# A nanobody against a single-stranded DNA-binding protein

The target was a single-stranded DNA-binding protein from Alphaproteobacteria: MIDNATFQIIGRIGNINTSDKVTRISLATDRPVKGEQDNWTTKTNWLSVTVFNEALRKRLKNSKVGKKGNKLIVQGSLQENNYEKNGETIYTTNLVAQDFDVIAFTSDSK

The starting binder was this nanobody: QVQLQESGGGLVQAGGSLRLSCAASGNTDSFYLMGWYRQAPGKEREFVAAINIYGGSVYADSVKGRFTISRDNAKNTVYLQMNSLKPEDTAVYYCASVSKGYWGQGTQVTVSS

Residues are numbered sequentially along each chain, not by an antibody scheme. All structures and binding changes described here were predicted computationally, and none was observed experimentally.

The site lay mostly on the target's strands, at T6, Q8, I10, I73–Q75 and Q98–I103, with R59 on a helix and V65 and F105 in loops. It mixed hydrophobic side chains with two acidic ones, D99 and D101. The nanobody's CDR1 and CDR3 made backbone hydrogen bonds to these two residues, while CDR2 lay over T6, Q8, I10 and Q75. Its framework also took part, with Y37 bonding to the backbone of target V102 and F47 resting on target I103.

Each round mutated the baseline, meaning the best design so far, and was compared with it.

Round 1. V98I/S99D, in CDR3, made the modelled interaction much weaker. Binder V98 had rested on target F105, and both original residues had formed backbone hydrogen bonds to target D101. The variant could not be placed reliably. An aspartate beside D101 may have been repelled, but the larger isoleucine could also have contributed.

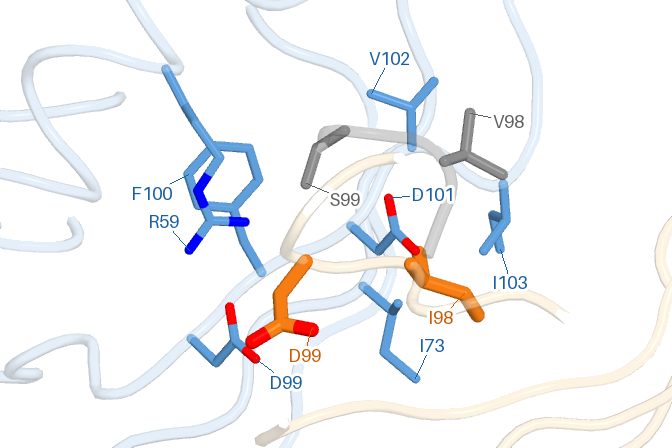
V98I/S99D overlaid on the earlier design's pose near target D101 and V102, with old side chains gray, new ones orange and target residues blue. These views use one predicted model apiece and draw its polar contacts as dashes; some don't hold up in repeat predictions, and the text doesn't count them.

Round 2. N52T, in CDR2, was predicted to be tolerated, with affinity about unchanged. The asparagine had hydrogen-bonded to target Q8 and Q75, whereas threonine only packed against Q75. Those bonds apparently added little, and the baseline kept N52.

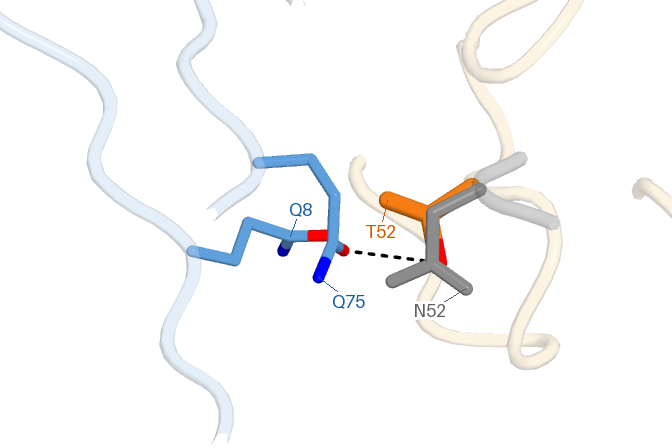
N52T beside target Q8 and Q75.

Round 3. With S30A/N52K, predicted affinity was much lower. Binder S30, in CDR1, had only grazed target D99, while N52 had lain against Q8 and Q75. A long, charged lysine may have fitted poorly there, but no dependable model of the complex emerged, and neither mutation was tested alone.

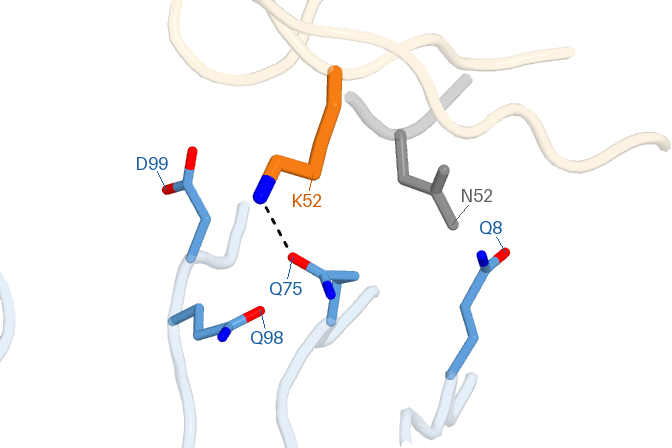
N52K with target Q8, Q75, Q98 and D99.

Round 4. F31P/V98L was predicted to be severely damaging. Binder F31 had made only marginal contact with target D99, and the variant's binding position was uncertain. Proline might have distorted CDR1, or leucine might have suited the space by target F105 less well than valine.

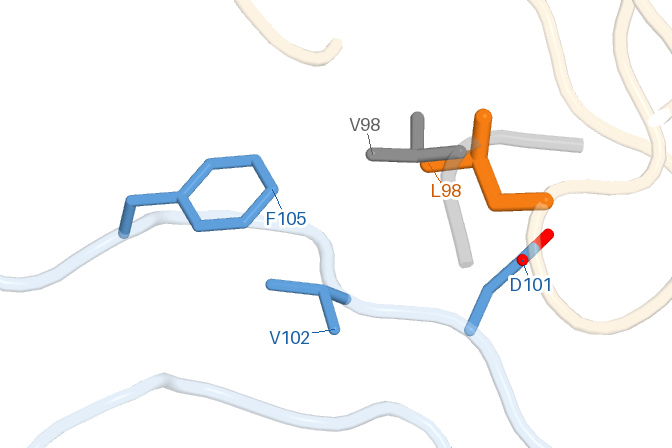
V98L near target D101, V102 and F105.

Round 5. The modelled interaction got weaker with L33S. This CDR1 leucine had packed against target I73, Q75, D99 and F100. Serine kept the backbone bond to D99 and added another hydrogen bond to it, but gave up the packing, and binder K100 lost its salt bridge to D99. A polar contact seemed a poor substitute for covering this partly hydrophobic patch.

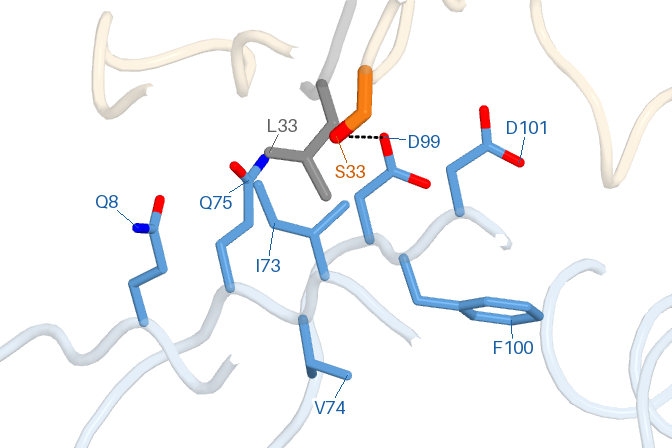
L33S among target I73, Q75, D99 and F100.

Round 6. K100R, in CDR3, gave higher predicted affinity and became the baseline. Like lysine, arginine formed a salt bridge with target D99 and lay against R59 despite their shared charge. Its flat guanidinium group may have sat more comfortably against another arginine, though the unchanged contacts did not explain the gain.

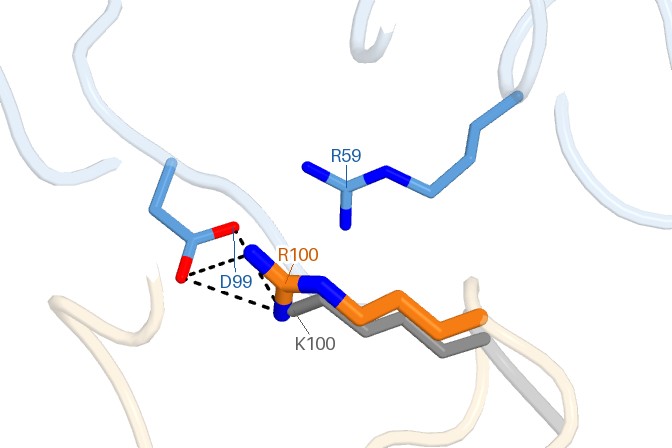
K100R with target R59 and D99.

Round 7. V98G left the modelled interaction far weaker. Glycine lost the packing on target F105 and the backbone bond to D101, and neighbouring binder S99 lost its own backbone bond to D101. New contacts elsewhere did not compensate. Valine probably both covered F105 and held CDR3 in shape for these bonds.

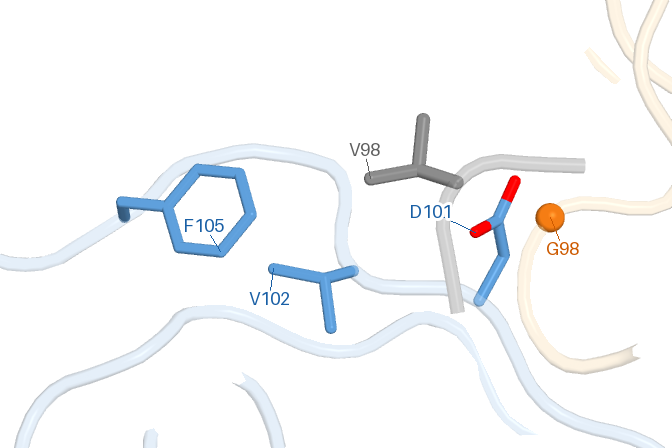
V98G near target D101, V102 and F105.

Round 8. Predicted affinity was far lower for G56T/V98F. Binder G56, in CDR2, had scarcely reached target Q8, while V98 had sat against F105. The variant had no trustworthy placement. An aromatic ring may have crowded the valine's site, although replacing the flexible glycine could also have disturbed CDR2.

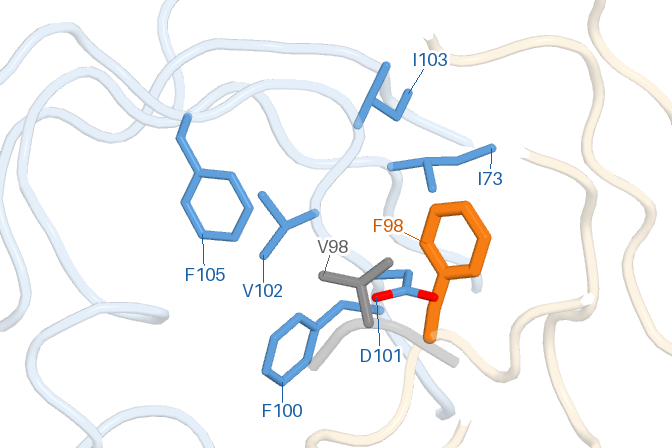
V98F overlaid on the earlier design's pose, near target I73, F100, D101 and F105.

Round 9. L33I/S97R was predicted to be advantageous, and both mutations joined K100R in the baseline. Isoleucine kept the leucine's contacts and added target V74. In CDR3, where serine had hardly touched target D101, arginine formed salt bridges to D99 and D101 and a hydrogen bond to the F100 backbone, despite the nearby positive charge of R59. Binder I53 also took over contacts with target Q75 from N52 and Y54. Closer packing and charge pairing were both plausible sources of the gain.

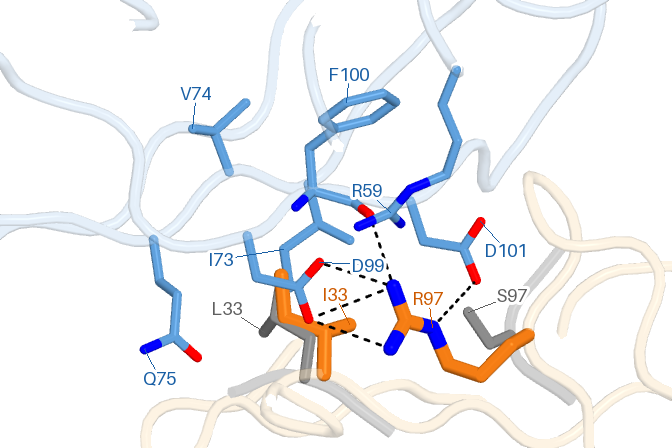
L33I/S97R with target I73, V74, Q75, D99 and D101.

Round 10. R97Y/R100N greatly weakened the modelled interaction. Tyrosine only brushed target D101, giving up both salt bridges and the bond to the F100 backbone. Asparagine stayed against target R59 and gained a hydrogen bond to it. Removing two positive charges near the acidic pair probably outweighed the relief from repulsion by R59, though the two mutations' shares were unknown.

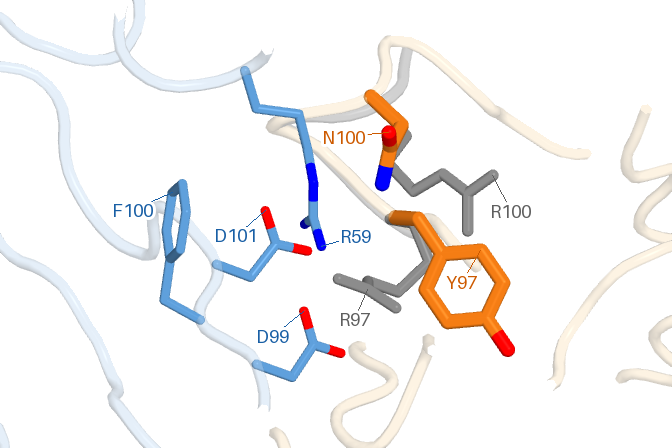
R97Y/R100N with target R59, D99, F100 and D101.

Round 11. I33N was predicted to be highly damaging. Isoleucine had covered target I73, V74 and F100, and with asparagine the complex could not be modelled with confidence. As with serine, a polar side chain seemed ill suited to this patch.

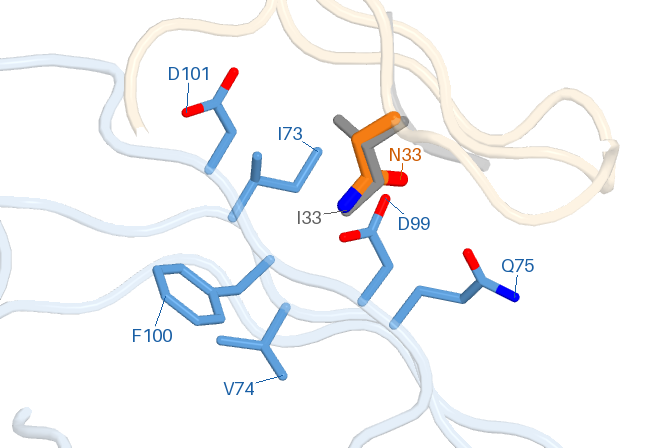
I33N facing target I73, V74, Q75 and F100.

Round 12. I33F lowered predicted affinity sharply. Phenylalanine packed against the same target residues as isoleucine but lost the backbone bond to D99, and binder N52 and I53 lost their contacts with target Q75. The ring was probably too bulky to let the neighbouring loops sit close, so hydrophobicity alone was not enough.

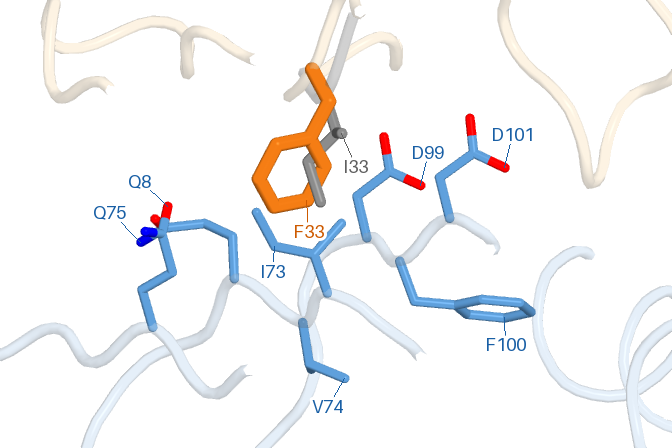
I33F among target I73, Q75, D99 and F100.

Round 13. The modelled interaction became much weaker with Y32V/I33V, in CDR1. Both valines kept their backbone bonds to target D99, but V32 no longer reached target Q98, and V33 lost I73, V74, Q75 and F100. The shorter side chains likely left the interface underfilled, though neither was tested separately.

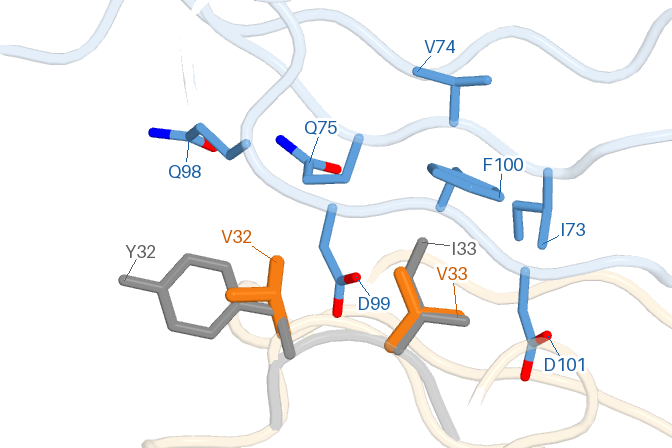
Y32V/I33V with target I73, Q75, Q98, D99 and F100.

Round 14. For N52T/G56L, predicted affinity was lower. Threonine kept a hydrogen bond to target Q8 and shifted its packing from Q75 to Q8 and I73, while leucine added packing on Q8. Binder I53, however, lost its backbone bond to target Q75. Since N52T had been tolerated on an earlier baseline, replacing the glycine was the likelier cause.

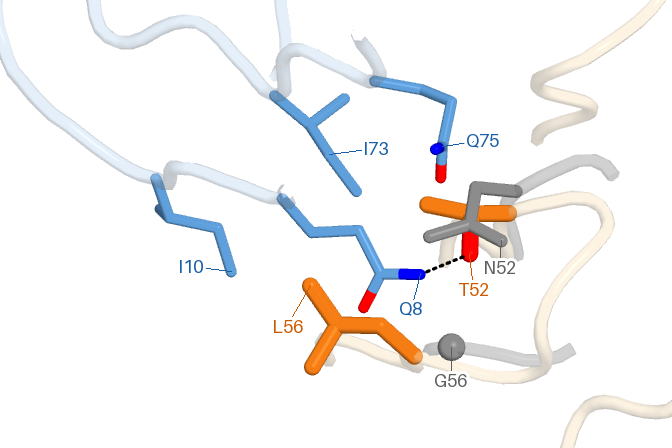
N52T/G56L near target Q8, I10, I73 and Q75.

Round 15. I33L/S99N was predicted to be strongly damaging. Returning to leucine lost target V74, and binder Y32 and I53 lost their contacts with Q75. Asparagine kept the backbone bond to target D101 and gained contacts with F100, but lacked serine's side-chain bonds to R59 and D101 and its packing on V65. Leucine had served in earlier baselines, which cast suspicion on S99N without isolating it.

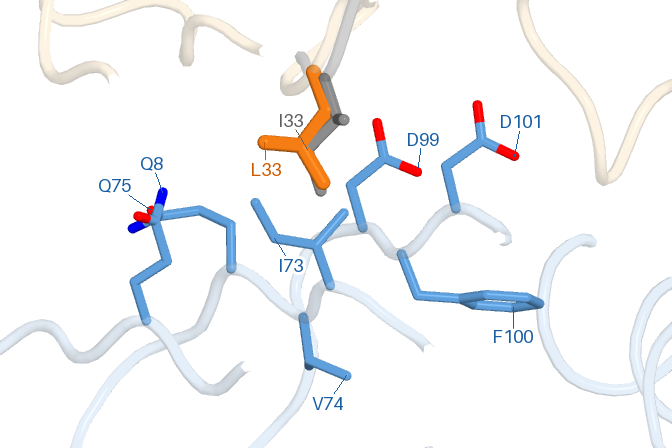
I33L among target I73, V74, Q75 and F100.

Round 16. V58F, in the CDR2 region, left predicted affinity essentially unchanged. Phenylalanine kept the contact with target I10 and also reached I103, while binder S57 gained a backbone bond to target Q8. There was apparently room for a ring, but the added contacts brought no clear benefit, so V58 stayed.

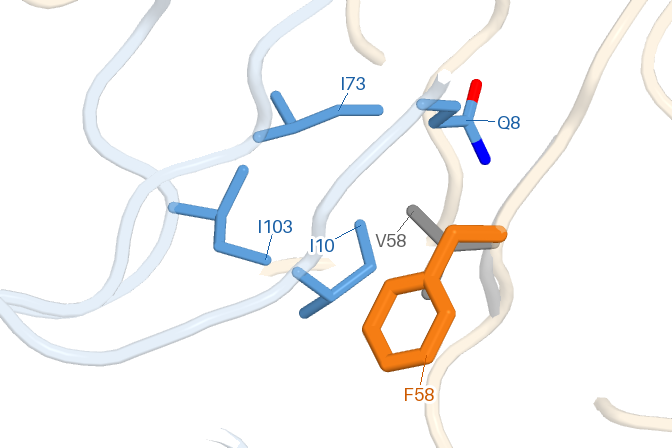
V58F near target Q8, I10, I73 and I103.

The best design came from round 9 and carried L33I/S97R/K100R. Its complex was modelled with confidence, and its predicted affinity was much higher than that of the starting nanobody.

The final sequence was: QVQLQESGGGLVQAGGSLRLSCAASGNTDSFYIMGWYRQAPGKEREFVAAINIYGGSVYADSVKGRFTISRDNAKNTVYLQMNSLKPEDTAVYYCARVSRGYWGQGTQVTVSS

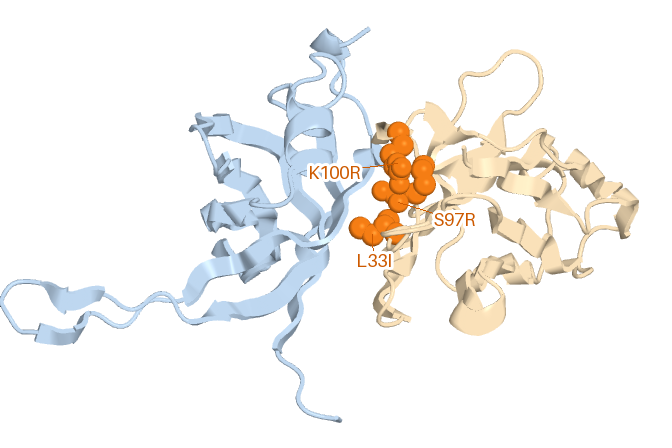
The whole final complex, with the target pale blue, the binder pale orange and the side chains that differ from the start as orange spheres.

For this target, the predictions favored a binder that kept backbone hydrogen bonds from positions 32 and 33 to target D99, and from 98 and 99 to target D101. Position 33 suited a medium-sized aliphatic side chain over target I73, V74 and F100, with isoleucine in the best design. Polar or aromatic replacements there were damaging. Valine was preferred at binder 98, against target F105: glycine alone was costly, and larger residues appeared only in pairs that fared badly.

Near the target's acidic pair, the predictions favored arginine at binder 97 and 100, even with target R59 close by, although only K100R was shown to help on its own. They also supported keeping binder Y32, G56 and S99 and avoiding lysine at 52, on evidence from paired mutations only. Threonine at 52 and phenylalanine at 58 were tolerated but offered no predicted advantage.